# Side-chain swaps in a minibinder against FliT

The target is flagellar protein FliT from an unclassified Paenibacillus.

Target sequence: MTATLSSLINELERNVTELLSVVDHANYEQIVELVDKKEEIVNNLLDYKEELSLDTKEKIKALMMHDSLVISRMQSLKDEATEWLLKRESIKEQRSAYNMNYTPDSFFFDKKN

Starting binder: SMSPEERAAVEAWARAFRDFIAEGLREGKTPEQIERELRRAASRTKRRLARISPDLLKLFELVLRYAIQEIRLISLL

Modelled complex:
């Protein structure tokens, strides 16, 4: 396997590890940069789909198990910006829209596939 | 500081994405099909959020991008 695939797997591990290590105190822009980098790494990995060993696939599975922690922290980061916007007089209007969008069903308004 | 309703909305998005992916896999859909369907399903919510809260739209898109990367990682397995 080329050094490029090994490099991508190492970069993915570093990206996930860094994201987990900073998720509780990083600002929105730091999180976005790490997500942008993950996206680049993952898209490059698609070129190697036919070359992935079982060991490499198991490594990727292990790294994927951290997703719920990252998503929970993304929610926390937006609290400040969202709270500021919602405290304005448009809170009633946005709460009505939020109620329409809060449930999983409203998230998929155009019919479930 | 965030209201319970707002926190619940973000958590609901993350759960909905995860459930959508899991259901698609159980139905035998390919990761590519799941990604297309997720993007289609998300487009209405994106348009609504764009009119209501640019900051919530940014967060929704970040969660969506993360979910799409999970689908693409699944395609490698």
């Amino acid at each position: 396997m080329t050094a490029t695939l090994s490099s991508l797997i190492n970069e993915l591990e570093r990206n996930v590890t860094e994201l987990l290590s900073v998720v509780d105190h990083a600002n929105y822009e730091q999180i976005v940069e790490l997500v942008d980098k993950k996206e680049e790494i993952v898209n490059n990995l698609l070129d190697y789909k036919e070359e992935l060993s079982l060991d490499t696939k198991e490594k990727i599975k292990a790294l994927m198990m951290h997703d719920s922690l990252v998503i929970s922290r993304m929610q926390s980061l937006k609290d400040e910006a969202t709270e500021w916007l919602l405290k304005r007089e448009s809170i009633k209007e946005q709460r009505s829209a939020y109620n329409m969008n809060y449930t999983p069903d409203s998230f998929f308004f155009d019919k479930k596939n | 500081s965030m209201s319970p309703e707002e926190r619940a909305a973000v958590e609901a998005w993350a759960r909905a994405f995860r459930d959508f992916i899991a259901e698609g896999l159980r139905e035998g859909k390919t990761p590519e099909q799941i990604e297309r369907e997720l993007r289609r399903a998300a487009s209405r919510t994106k348009r609504r959020l764009a009119r209501i809260s640019p900051d919530l739209l940014k967060l929704f898109e970040l969660v969506l991008r993360y979910a799409i990367q999970e689908i693409r990682l699944i395609s490698l397995l």

All structures and binding outcomes here are computed predictions, not assay measurements.

## A12D

After A12D, the binder shows a large predicted gain in affinity over the starting design. The loop alanine has no steady partner, whereas aspartate hydrogen-bonds to target Q75. The binder also repositions, bringing its E11 backbone and W13 against target K78, so the gain may reach beyond the new bond. This variant becomes the working design.

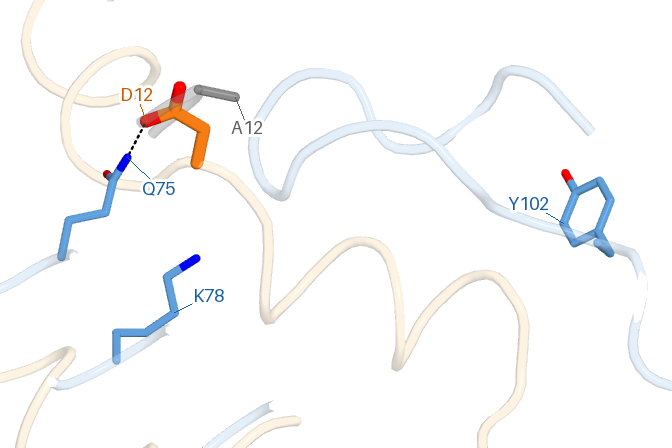
A12D near target Q75, K78 and Y102, with the old side chain gray, the new one orange and target residues blue. In every panel, a dashed line is a polar contact in that particular model; only those that persist from model to model count as bonds in the text.

## V10I + R65N

This variant's modelled grip is about as tight as before. Isoleucine in helix 1 keeps the backbone bond to target K78 but loses target T82. In helix 4, neutral asparagine trades salt bridges with target D36 and E39 for a hydrogen bond to E39 and contact with V35. Neither swap is kept.

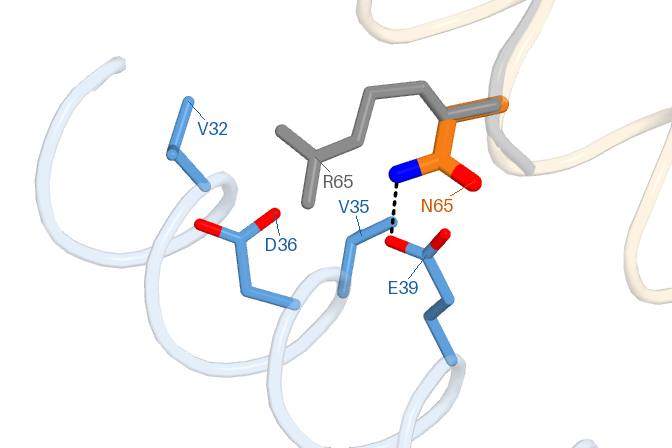
R65N beside target V35, D36 and E39.

## D19H + Y66L

The D19H + Y66L form is predicted to grip far less tightly, and is dropped. Binder position 19 has no steady contact either way. Binder Y66, in helix 4, lies against target V35, V70, I71 and M74 and hydrogen-bonds to K38 and D67. Leucine retains only some of the nonpolar contact, and the binder shifts. Y66L is the likelier cause, though it is not isolated.

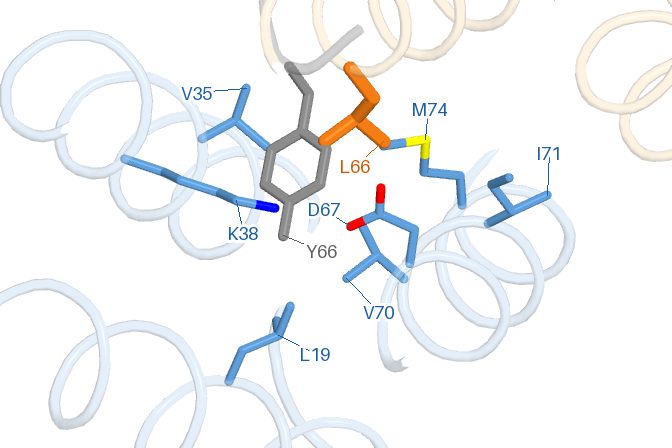
Y66L among target V35, K38, D67, V70, I71 and M74.

## E11G

At a glance, E11G seems binding-neutral in the model. Glycine gives up the loop's contact with target S106 but preserves the bond to target K78, which uses the backbone. The glutamate side chain apparently adds little here. The working design stays as it is.

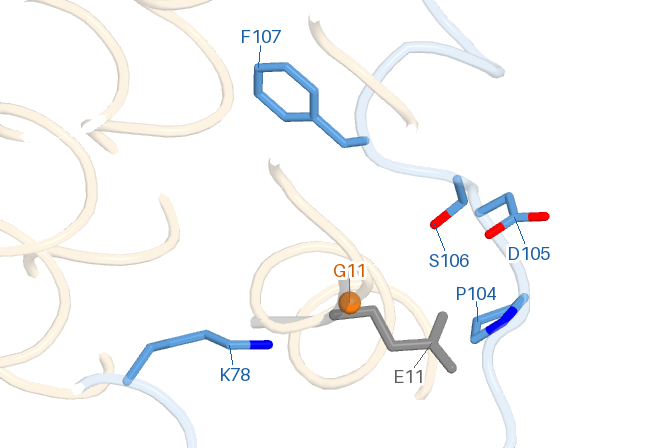
E11G near target K78 and S106.

## R65K

R65K is predicted to strengthen binding, and joins the working design. Lysine keeps arginine's salt bridges to target D36 and E39 while settling against V35 and E39. Its slimmer, flexible chain probably suits a spot where acidic and nonpolar surfaces meet. Elsewhere, binder E11 gains a hydrogen bond to the target's F107 backbone.

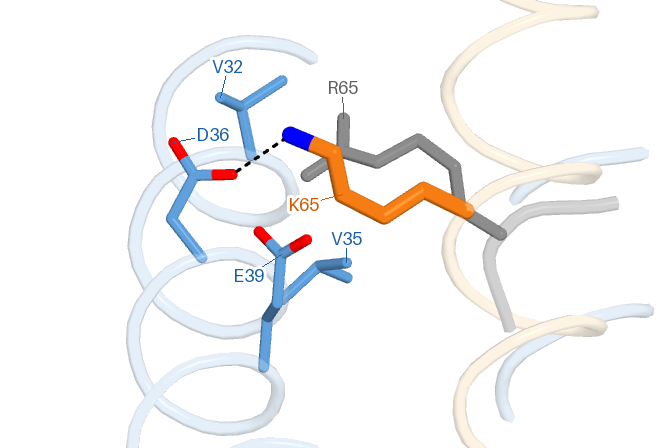
R65K beside target V35, D36 and E39.

## E70Q

The E70Q variant shows essentially unchanged computed binding. Glutamine removes a like-charge pairing between helix 4 and target D67, and hydrogen-bonds to target K38 and D67. Binder Y66 loses touch with target V35, but the contacts do not clearly explain why better-matched chemistry earns nothing. The swap is left behind.

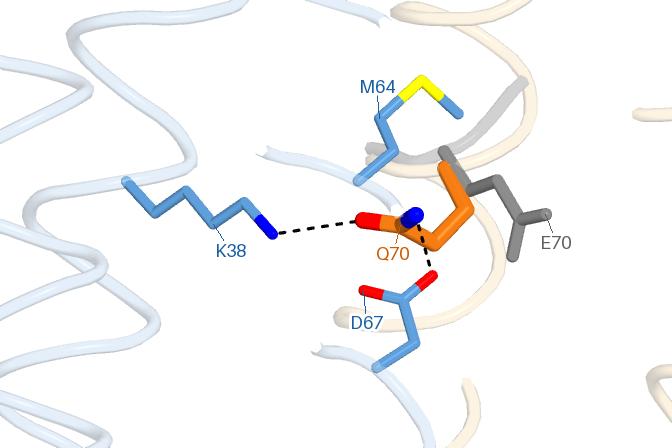
E70Q near target K38 and D67.

## E23W

After E23W, predicted affinity falls below that of the working design. The helix 2 glutamate forms a salt bridge with K111 in the target's tail, whereas tryptophan finds no steady partner. Losing that charge pair plausibly contributes, and glutamate stays.

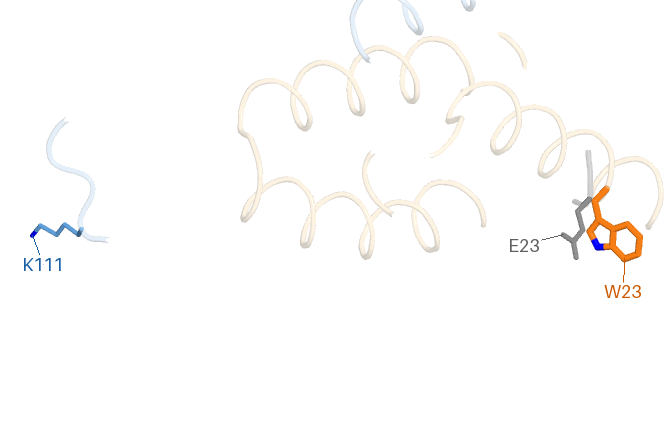
E23W near target K111.

## E11Y + Y66F

This variant's predicted grip is looser than before. Binder Y11 turns to target M74, Q75 and K78, abandoning glutamate's contacts with S106 through F108. Binder F66 lacks the hydroxyl for bonding to target K38 and D67, and touches only L19 and D67 as the binder shifts. Either swap could be responsible, and both are set aside.

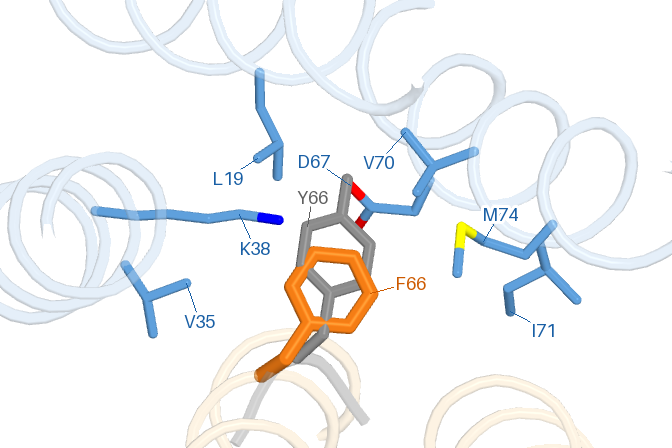
Y66F among target L19, V35, K38, D67 and M74.

## E11W + S75L

The E11W + S75L form grips far less tightly in the model, and is discarded. Tryptophan only grazes target K78, losing the loop's hydrogen bonds to K78, S106 and F107. Late in helix 4, leucine meets target L46, but the backbone bond to K49 disappears. The binder moves, with anchors lost at both sites, so the cost cannot be assigned to one swap.

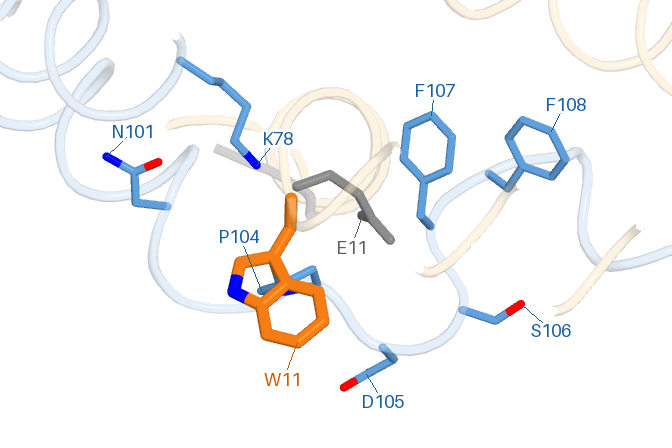
E11W near target K78, S106, F107 and F108.

## Y66A

On a quick look, Y66A seems to hurt predicted binding severely. Alanine merely brushes target M74, leaving tyrosine's broad nonpolar contact and its bonds to target K38 and D67 unreplaced, and the binder shifts. This lone swap marks Y66 as an anchor, and tyrosine is retained.

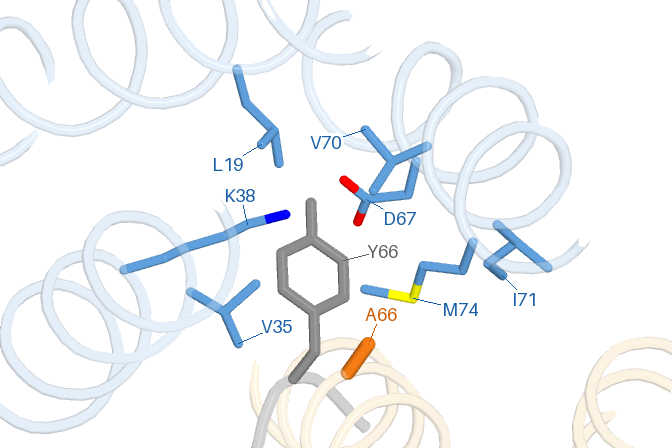
Y66A among target V35, K38, D67, V70, I71 and M74.

## F60L + Y66H

F60L + Y66H is predicted to weaken binding. Leucine in helix 4 loses phenylalanine's contact with target F108. Histidine keeps much of tyrosine's footprint and the bond to target K38, but loses I71 and the bond to D67. Both smaller side chains may contribute, and neither is adopted.

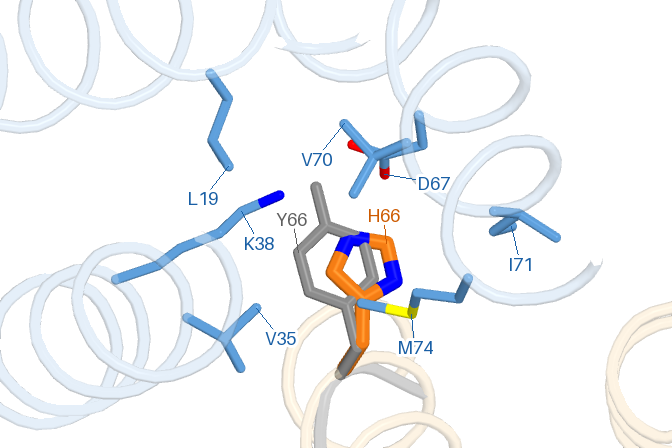
Y66H among target K38, D67, V70, I71 and M74.

## L73R

The L73R variant shows greatly reduced computed binding. Leucine in helix 4 rests in a hydrophobic patch formed by target V42, I60 and M64. With arginine, no reliable bound arrangement emerges, so its contacts cannot be read. Burying a charge there is probably costly, and leucine stays.

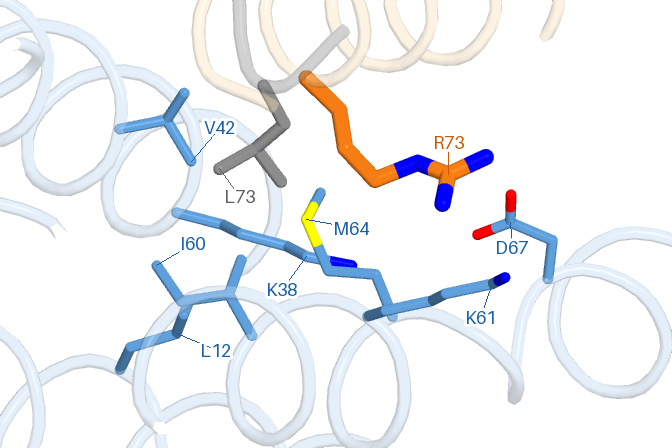
L73R near target V42, I60 and M64.

## E11Y + V63M

After E11Y + V63M, the binder shows a predicted gain in affinity, and both swaps enter the working design. This time binder Y11 keeps the backbone bond to target K78, rests against T103 and F108, and hydrogen-bonds to D105. Methionine in helix 4 touches target M74, as valine does. Binder A9 and A14 gain backbone bonds to target T82 and Q75. Neither swap can claim sole credit, and tyrosine's different placement alongside Y66F suggests that context matters.

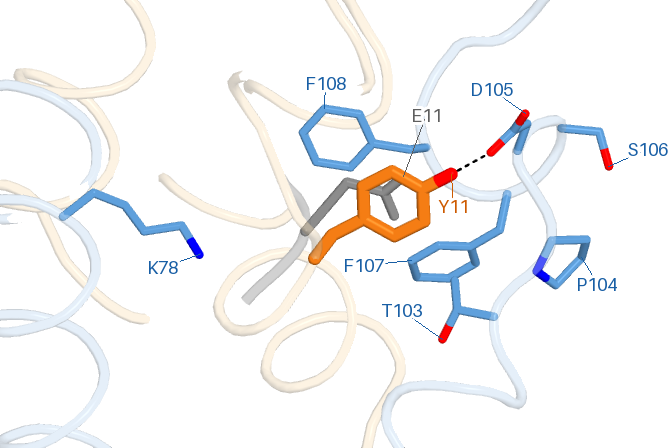
E11Y near target K78, T103, D105 and F108.

## R7T + M63W

This variant's computed grip is looser than the working design's. Threonine in helix 1 loses arginine's contact with target F107. Binder W63 reaches target Q75 as well as M74, but binder Y66 loses its bond to target K38. Lost reach or added bulk could be responsible, and neither swap is kept.

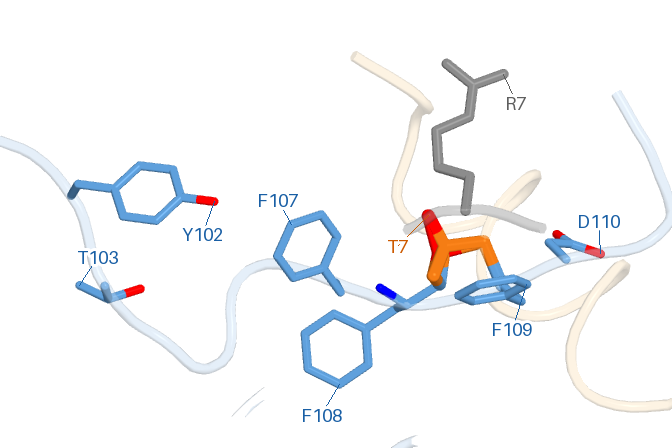
R7T near target F107 and F108.

## F20Y + Y66K

The F20Y + Y66K form is expected to grip far less tightly, and is dropped. Binder Y20, in helix 2, extends its contact from target F109 to F108 and K112. Binder K66 forms a salt bridge with target D67 but surrenders the ring's other contacts as the binder shifts. Although the swaps are not separated, a charge pair seems a poor substitute for that ring.

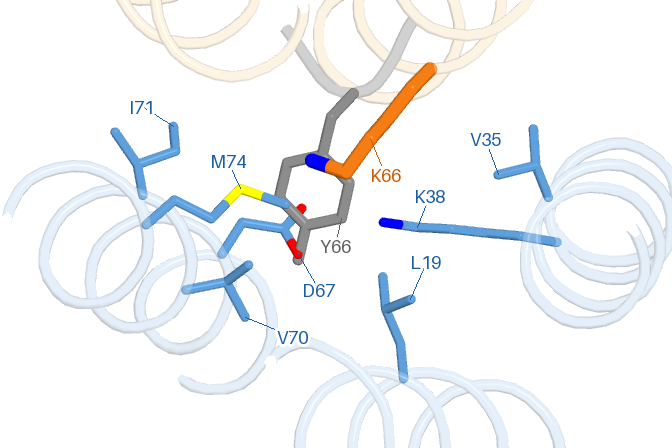
Y66K among target V35, K38, D67, V70, I71 and M74.

## F17E

At first pass, F17E seems to hurt modelled binding. The helix 2 phenylalanine lies against target F109, while glutamate makes no steady contact. The binder shifts, and its A9 loses backbone bonds to target K78 and T82. A charge probably suits this aromatic surface poorly, and phenylalanine stays.

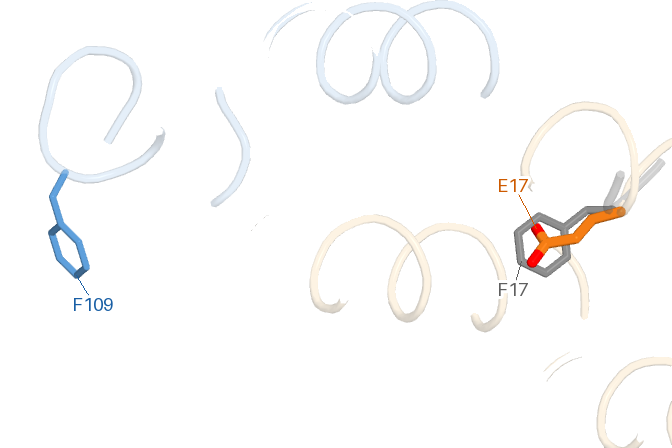
F17E beside target F109.

## R48M

R48M leaves predicted binding about unchanged. Methionine in helix 3 loses arginine's hydrogen bond to the target's F107 backbone but still lies against that residue. A long chain's nonpolar contact may be enough here. The swap is not carried forward.

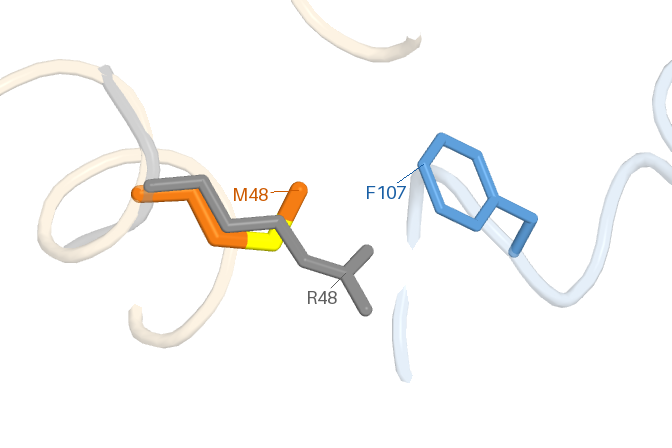
R48M beside target F107.

## The resulting design

The best design carries E11Y + A12D + V63M + R65K. It is predicted to bind far better than the starting design, with a confidently modelled interface.

Final binder: SMSPEERAAVYDWARAFRDFIAEGLREGKTPEQIERELRRAASRTKRRLARISPDLLKLFELMLKYAIQEIRLISLL

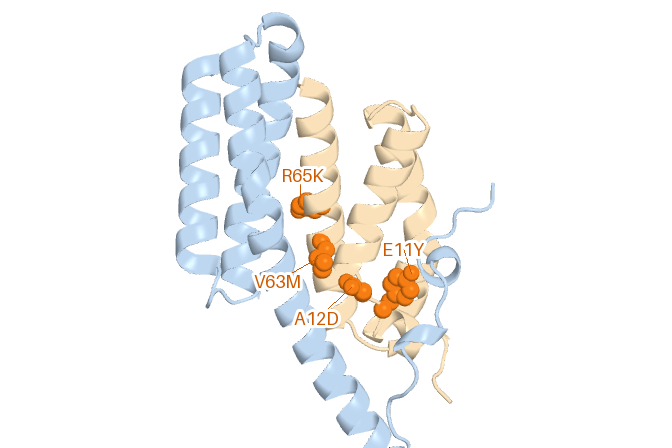
The whole final complex, with the target pale blue, the binder pale orange and side chains that differ from the start as orange spheres.

## What FliT asks of a binder

The predictions favor a firmly seated helix 4. Binder position 66 does best as tyrosine, offering a ring to target V35, V70, I71 and M74 and a hydroxyl to K38 and D67. Position 73 suits a hydrophobic side chain such as leucine against target V42, I60 and M64. At position 65, lysine is preferred to arginine beside target D36 and E39.

In the binder's first loop, the predictions favor aspartate at 12 and a backbone placed to bond with target K78. Tyrosine at 11 is favored in combination with methionine at 63. The target's tail is best met by phenylalanine at binder position 17, against F109, and glutamate at 23, which can pair with K111.

The models argue against replacing binder Y66, putting charges on the hydrophobic contacts at 17 and 73, or swapping E23 for tryptophan. Hydrogen bonds alone are an unreliable guide, since adding them at binder position 70 or removing the one at 48 leaves predicted affinity much the same.